# Designing a minibinder for an archaeal tRNA-splicing endonuclease

How does a small protein grip a greasy patch ringed by charges? This site on the tRNA-splicing endonuclease of Sulfolobus acidocaldarius offers hydrophobic side chains between a helix and a strand, backbone groups in need of hydrogen bonds, and a rim that is acidic in one place and basic in others. All structures and outcomes here are computed rather than measured, reflecting how a model judges each variant's interface.

The target sequence: MIQGEILGDKVLINDVEKAKEIYKLGYYGKPLDITKPKSPEDIKKPLILSLIEALYLSKKKIIEVIRDGKVIDDALLYKIGMENIPRFELLYTVYEDLREKKFVVRSGMKYGADFAIYTVAPGLEHAPYLVIAIDEEQEISPNEILGFGRVSHSTRKNLILSIVNQRNRSIRYIMFKWLKL

The starting binder: MKRERFEIKLSDGQTIIVDITQNDEGRLHLTLDVRDADGTYRVEVDAGNDPDKHADALARILAPAAGFRLR

Predicted complex (target, then binder):
Amino acid sequence: MIQGEILGDKVLINDVEKAKEIYKLGYYGKPLDITKPKSPEDIKKPLILSLIEALYLSKKKIIEVIRDGKVIDDALLYKIGMENIPRFELLYTVYEDLREKKFVVRSGMKYGADFAIYTVAPGLEHAPYLVIAIDEEQEISPNEILGFGRVSHSTRKNLILSIVNQRNRSIRYIMFKWLKL
Amino acid sequence: MKRERFEIKLSDGQTIIVDITQNDEGRLHLTLDVRDADGTYRVEVDAGNDPDKHADALARILAPAAGFRLR
């Protein structure tokens, strides 16, 4: 099993060959040199995983997470995520569902979204789908609703609103698709 | 004239095509083309200079269908 070591609010895959292996599985993480590789064969550095990514890979039995020489189980890793990542529970629920649907899931931060997802690979598609996660109990104003569509229109990216029922972990998805004028 | 156009797709197959135009004087017009299990229908809103009317119209259709809460 591939080992990852907790480093603050991240998990490091220090072995470069194992880092390549993880990246080949689904474009998880990013290399330490912060360069966006075009293919898994371009990985020449250790890989940094988010706590969300690390928890998913740990639950899939692909990695085990180590702190101070000891394996951290999934329950503790989840708790660490909640302590360090705002909205962790909500984001993990959506992340897991999207990964189980076979999307490549990356950070959406540079687009102002929670995730950017791809159906095949980042280098093979013109643009990601953007994902924003909300709790079903969260109140949304009419102007915020219209705003999601306006962002999709103005950026020419499809935006998916993920509505999570936290009690039963079910998710409903709404897609705001830009249309050519 | 400015125009914004997008489609909203729900997981149950319902779709709404939203078309917003704003002329050079700032007047707003909204068209919603709704397709659901019973067929299709159109809602038209002339909001003048009041964009809140457009947001309210869309939200009242979408929120019940999508299951989120309106403020």

The binder has 71 residues, so every higher residue number belongs to the target. At the start, the binder's first strand pairs with the target strand at M175 and K177, its helix lies against P142, N143, I145 and L146, and its tail follows the loop around E137 and E139. Each trial makes one or two swaps in the parent, meaning the best design so far, and is compared with it.

## 1. F68L/R69K

Does the F68L/R69K variant bind less well than the parent? Yes, it is predicted to bind far less well.

In the parent's tail, F68 nestles among I140, I145, I163 and I174, while R69 forms a salt bridge with E137. The variant cannot be placed reliably on the target, and this trial alone cannot say which swap is responsible.

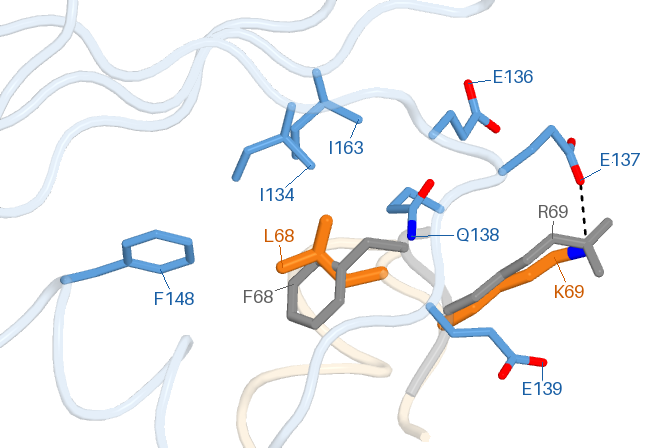
F68L/R69K near target E137, E139 and I163, with old side chains gray, new ones orange and target residues blue. Dashes in these pictures mark polar contacts in a single prediction; the discussion ignores those that don't recur across predictions.

## 2. E4I/R5K

Would binding be better or worse after E4I/R5K? Slightly better, by prediction, and this becomes the parent.

On the first strand, I4 lies against R150 and H153 as glutamate does, but without the salt bridge to R150. K5 keeps arginine's contacts with H153, L179 and L181, and F6 now reaches L146. Improved packing may explain the gain, though neither swap can claim it alone.

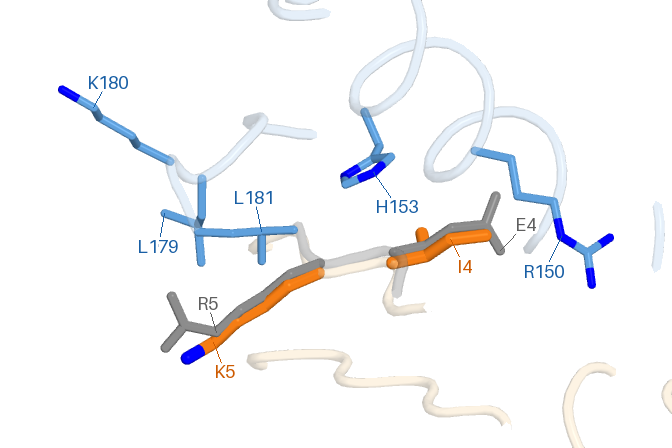
E4I/R5K beside target R150, H153, L179 and L181.

## 3. R69K

True or false: R69K alone would cost some binding. True, and the predicted loss is large.

The parent's R69 pairs with both E137 and E139, while its backbone bonds to I140. With lysine, no dependable arrangement emerges. Since the charge is unchanged, the acidic loop probably favors arginine's broad, forked tip, which can donate hydrogen bonds to two carboxylates.

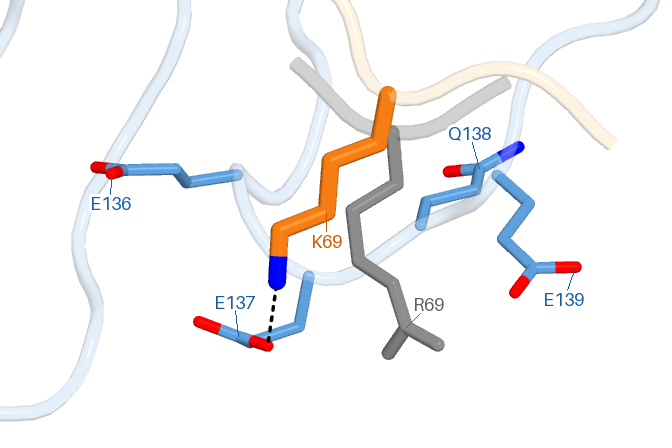
R69K beside the target loop from E136 to E139.

## 4. N23D/D56E

In choosing what to keep, should we expect weaker binding from N23D/D56E? No, the prediction is about the same, and the parent stays.

Position 23, on the second strand, makes no lasting target contact either way. In the helix, the longer E56 reaches P142 more fully. Elsewhere a backbone bond to Y173 appears and some packing is lost, with no net benefit.

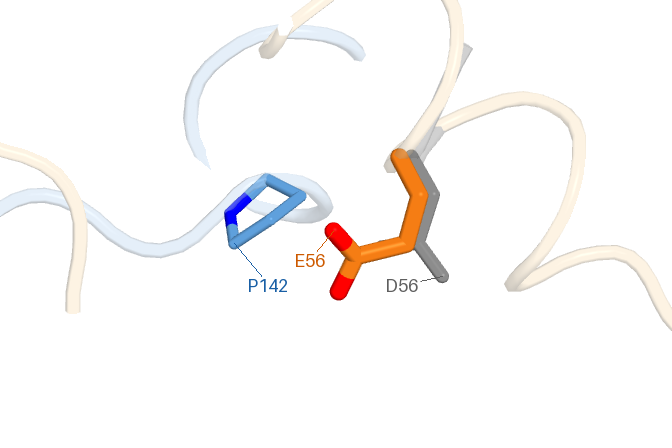
D56E beside target P142.

## 5. A55V/R71Y

Does A55V/R71Y hold the target less well than the parent? Yes, far less well in the model.

The parent's A55 sits against P142, N143 and L146, and its terminal R71 runs past S141, bonding to the I140 backbone. The variant has no trustworthy placement. Branched valine may crowd the two helices, but the tyrosine could equally be at fault.

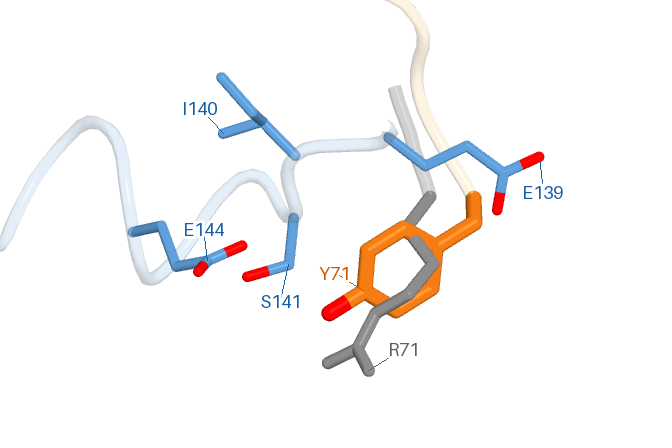
R71Y near target E139, I140, S141 and E144.

## 6. G67Y

Would the binder do better or worse with G67Y? Much worse, according to the prediction.

G67 lies just past the binder's helix, where its backbone hydrogen-bonds to R172. Glycine allows backbone angles that other residues resist, so tyrosine may distort this turn or simply lack room. The modelled complex is too uncertain to tell us which.

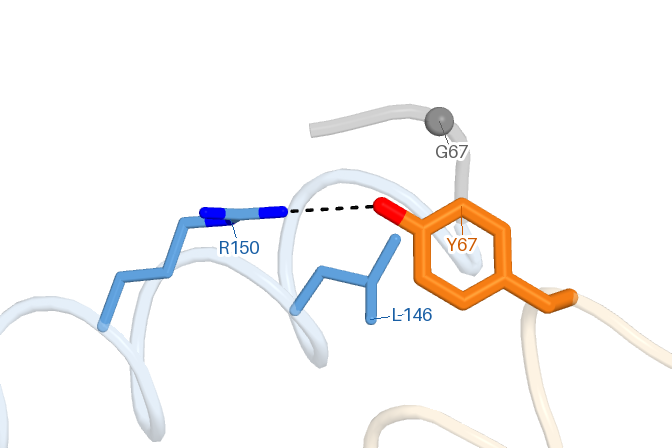
G67Y with target L146 and R150, the old binder overlaid on the new pose.

## 7. F6I

True or false: F6I would weaken binding. True, the computed binding falls sharply.

From the first strand, F6 touches L146 and G149 on the target helix and F176 on the target strand. Isoleucine yields no convincing complex. Both side chains are hydrophobic, so shape probably matters: a flat ring can settle over the space that a glycine leaves.

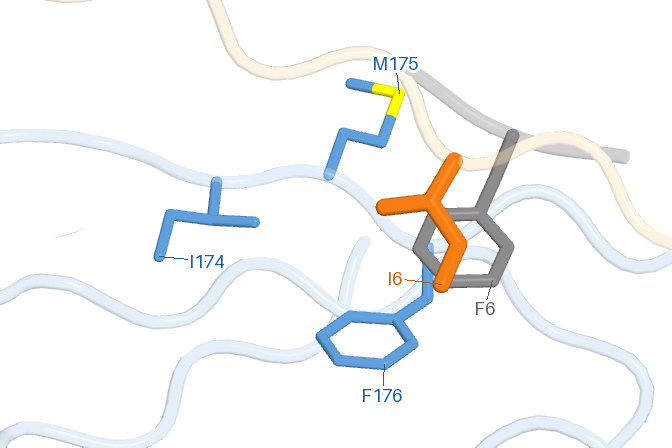
F6I with target I174, M175 and F176, the old binder overlaid on the new pose.

## 8. P51E/F68L

Should we expect P51E/F68L to bind worse than the parent? No, it is predicted to bind far better, and both swaps carry forward.

P51 has no regular partner on the target, whereas E51 reaches from the helix to form a salt bridge with R150. L68 keeps I145 and I163 but gives up I140 and I174. The new charge pair is a tempting explanation, although neither swap is tested alone. Leucine evidently can serve at 68, which points toward R69K as the trouble in trial 1.

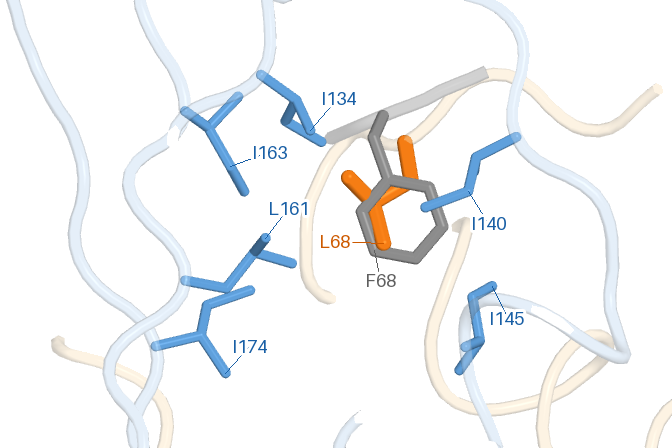
F68L among target I140, I145, I163 and I174.

## 9. A55Y/A59M

Does A55Y/A59M bind less well than this new parent? Yes, the predicted drop is large.

Both alanines face P142, and A55 also meets N143 and L146. With the larger side chains, the model cannot seat the binder with confidence. This trial and trial 5 suggest that the helices meet too closely for bulk at 55, though each includes a second swap.

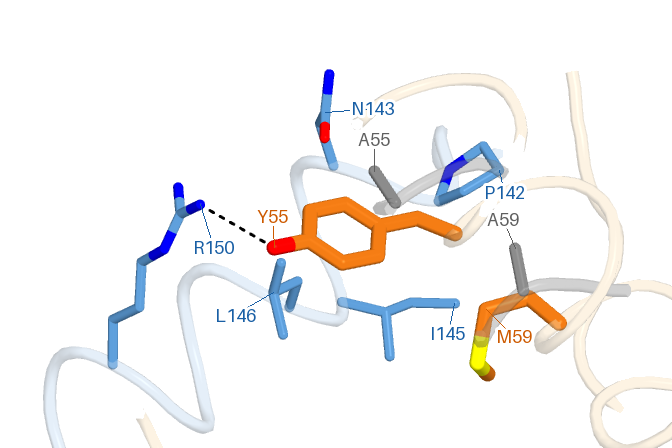
A55Y/A59M facing target P142, N143, I145 and L146.

## 10. I17M

Better or worse after I17M? Neither, as predicted binding is similar, and the parent is kept.

From the second strand, methionine rests on L179, which isoleucine only grazes. Meanwhile K5 loses its backbone bond to L179 and E7 loses its packing there, so the new contact may merely replace old ones.

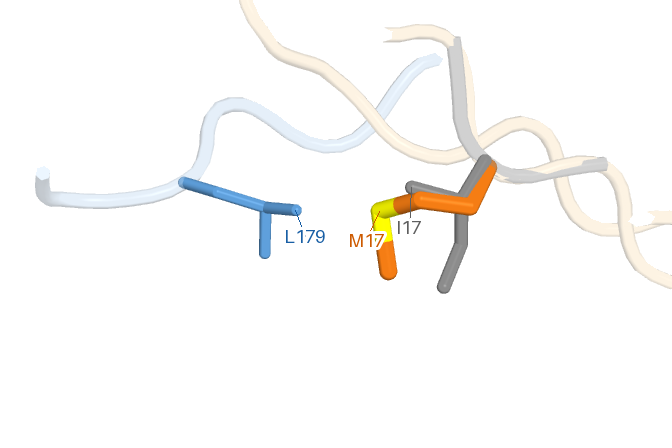
I17M beside target L179.

## 11. I4E/D56E

True or false: I4E/D56E would give up some binding. False; modelled binding holds about level, and the parent stays.

E4 restores the salt bridge to R150 and still lies against H153, while E56 again meets P142. Position 4 seems to accept either side chain, perhaps because both cover the same surface and E51 already offers R150 a partner.

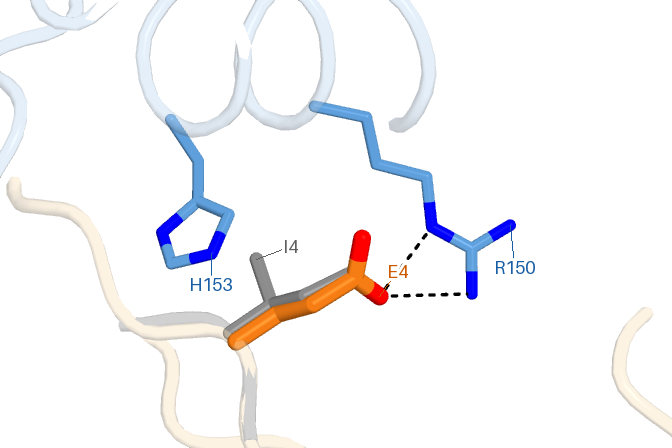
I4E beside target R150 and H153.

## 12. A66S/G67T

If we are sorting designs, should A66S/G67T go below the parent? Yes, it is expected to bind worse.

At the helix end, A66 touches I174 and bonds to R172 through its backbone. Serine loses that bond and most of the packing, although T67 makes its own hydrogen bond to R172. A polar group near I174, or the loss of glycine's flexibility, could outweigh that addition.

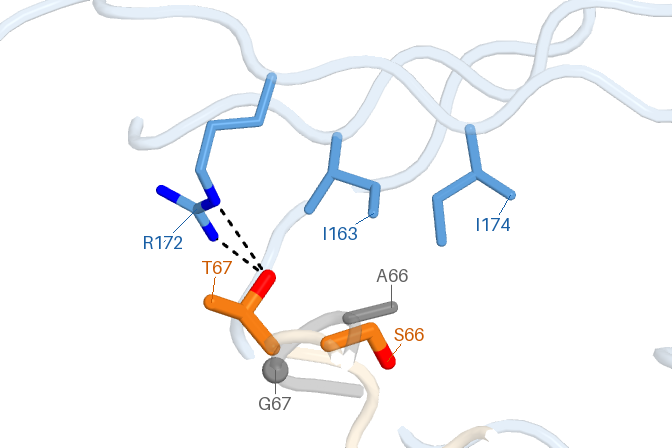
A66S/G67T near target I163, R172 and I174.

## 13. F6W

Does the F6W variant bind less well than the parent? Yes, by a wide predicted margin.

Tryptophan retains L146 and G149 but loses F176. The larger ring apparently cannot span target helix and strand as phenylalanine does. Taken with F6I, this suggests a recess that is particular about both size and shape.

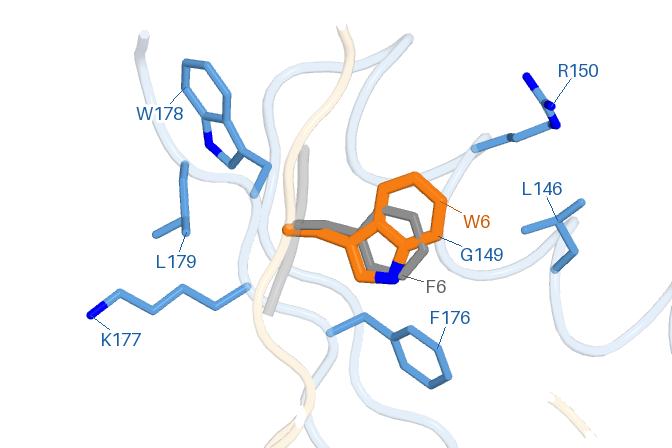
F6W among target L146, G149, F176 and W178.

## 14. R3L

Would the binder hold the target more or less tightly after R3L? Neither; its predicted grip is about the same, so the parent remains.

Near the start of the first strand, R3 leans on L181 and makes a backbone hydrogen bond to H153. Leucine only brushes them, while the binder's K2 picks up L181. This edge of the interface seems able to rearrange cheaply.

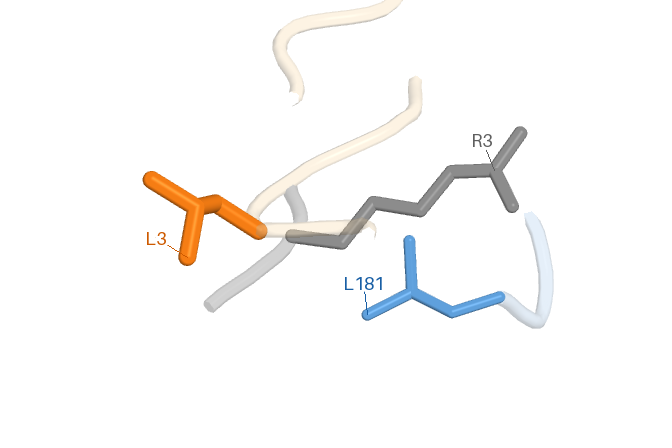
R3L beside target L181.

## 15. S11E

True or false: S11E would loosen the binder's grip. False; predicted binding improves slightly, and this becomes the parent.

In the loop after the first strand, serine scarcely reaches Y173. Glutamate lies against R172 and Y173 and hydrogen-bonds to the Y173 backbone. Its length probably extends the interface, and its charge may suit the nearby arginine, though no salt bridge is seen.

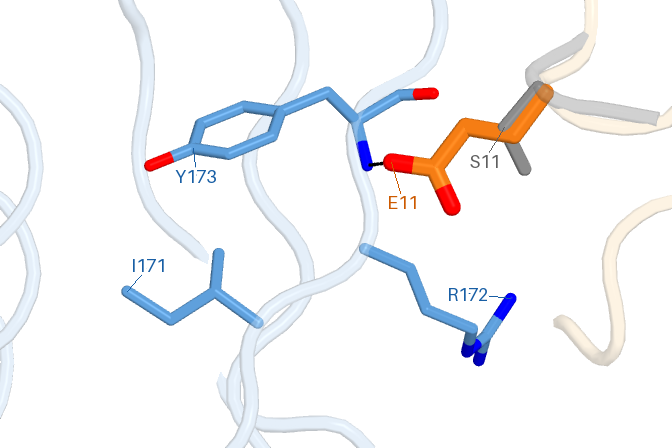
S11E beside target I171, R172 and Y173.

## 16. E7H

Should we expect E7H to fall behind the parent? Yes, its computed binding is far worse.

Histidine keeps the first strand's backbone bond to K177 and its contact with L179, and adds packing against K177. Elsewhere, L68 loses I145. These modest changes do not explain so large a drop.

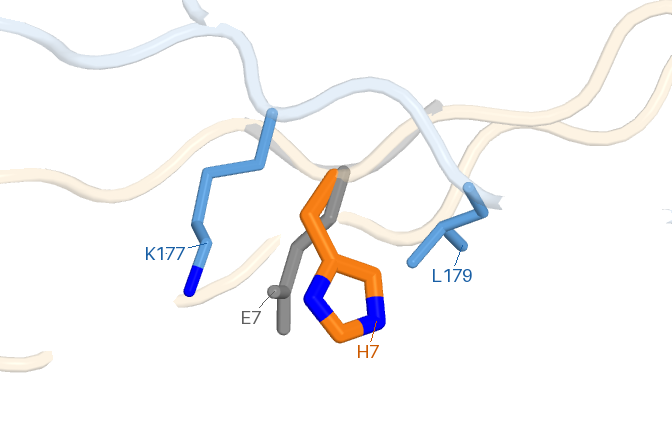
E7H beside target K177 and L179.

## 17. E7L/L10V

Does E7L/L10V bind less well than the parent? Yes, less well, by prediction.

L7 preserves the strand pairing and touches K177 and L179. Further along, the shorter V10 hardly reaches I174, where L10 makes firm contact. That lost hydrophobic cover is a plausible cause, but the two swaps are not separated.

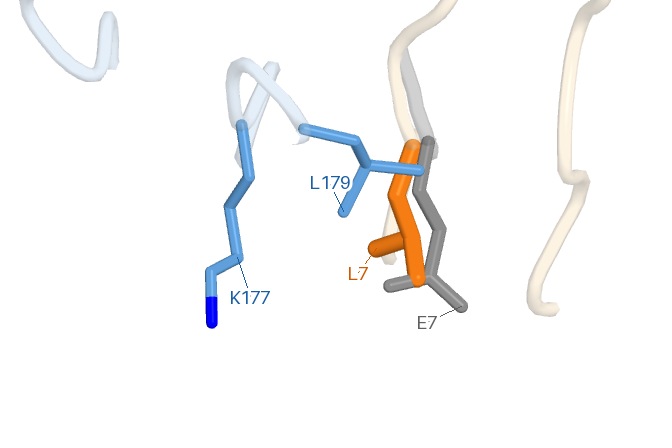
E7L beside target K177 and L179.

## 18. D52S/D56E

Would the binder fare better or worse with D52S/D56E? Neither; expected binding is similar, and the parent stands.

In the helix, serine gives up the hydrogen bond from D52 to N143, while E56 gains contact with P142. All three variants containing D56E come out about even, suggesting that neither contact is decisive.

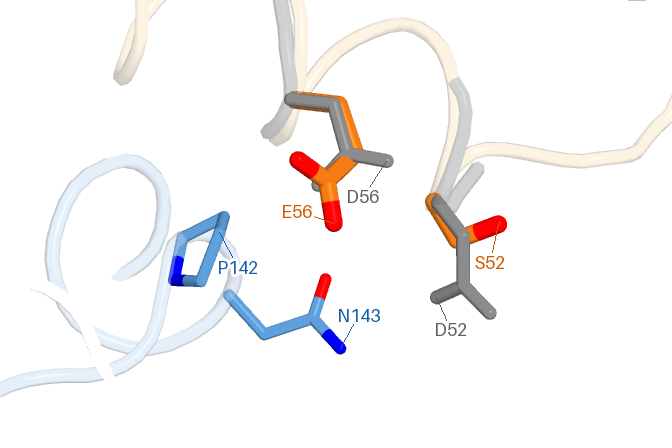
D52S/D56E beside target P142 and N143.

## 19. E7M

True or false: E7M would cost some binding. False; predicted binding is about the same, and the parent is kept.

Methionine maintains the backbone bond to K177 and the packing against L179, so position 7 seems not to need a negative charge. L68 loses I145 here too, making that a poor explanation for E7H. Perhaps flexible glutamate and methionine fit where a rigid ring does not.

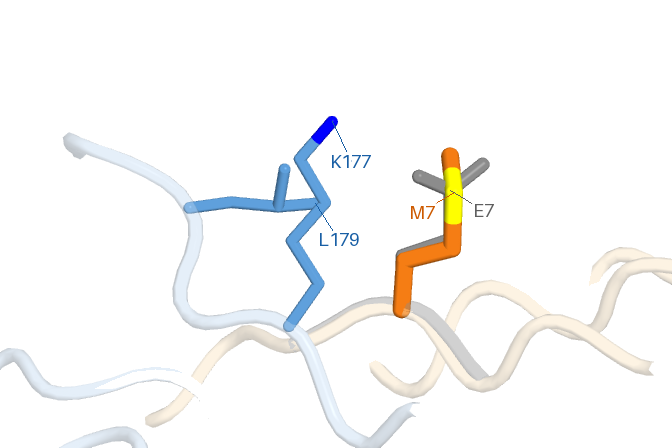
E7M beside target K177 and L179.

## What does this target want?

The best design is the parent from trial 15. It carries E4I/R5K/S11E/P51E/F68L and is predicted, with a confidently modelled interface, to bind far better than the start.

Its sequence: MKRIKFEIKLEDGQTIIVDITQNDEGRLHLTLDVRDADGTYRVEVDAGNDEDKHADALARILAPAAGLRLR

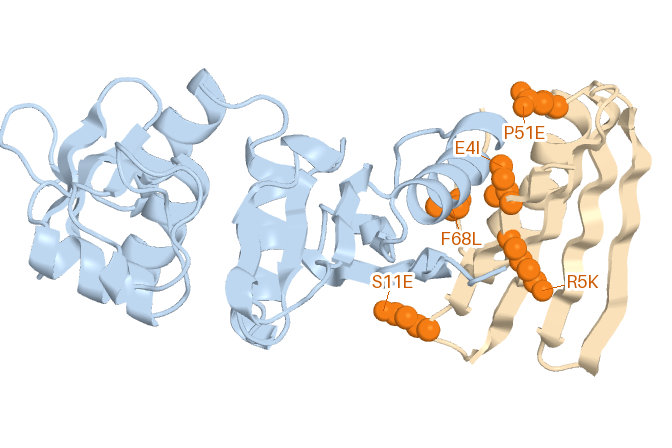
The final complex, with the target pale blue, the binder pale orange and side chains that differ from the start as orange spheres.

The predictions favor a binder strand whose backbone at positions 5, 7 and 9 pairs with target L179, K177 and M175. Along it, they favor phenylalanine at 6 over isoleucine or tryptophan, and glutamate or methionine at 7 over histidine. I8 and L10 supply hydrophobic cover for F176 and I174.

In the helix, the favored designs keep alanines at 55 and 59 against P142, with L58 covering I145 and L146. They leave the helix through A66 and G67 and set a hydrophobic residue at 68, leucine in the best design, against I145 and I163.

At the rim, the predictions favor arginine at 69 for the acidic loop and, mildly, glutamate at 11 beside R172 and Y173. Glutamate at 51, paired with R150, arrives together with L68 in the largest gain. Positions 3, 4, 17, 23, 52 and 56 tolerate the swaps tried. What the predictions discourage is lysine at 69, a different shape at 6, and added bulk where the helices meet or where the binder turns into its tail.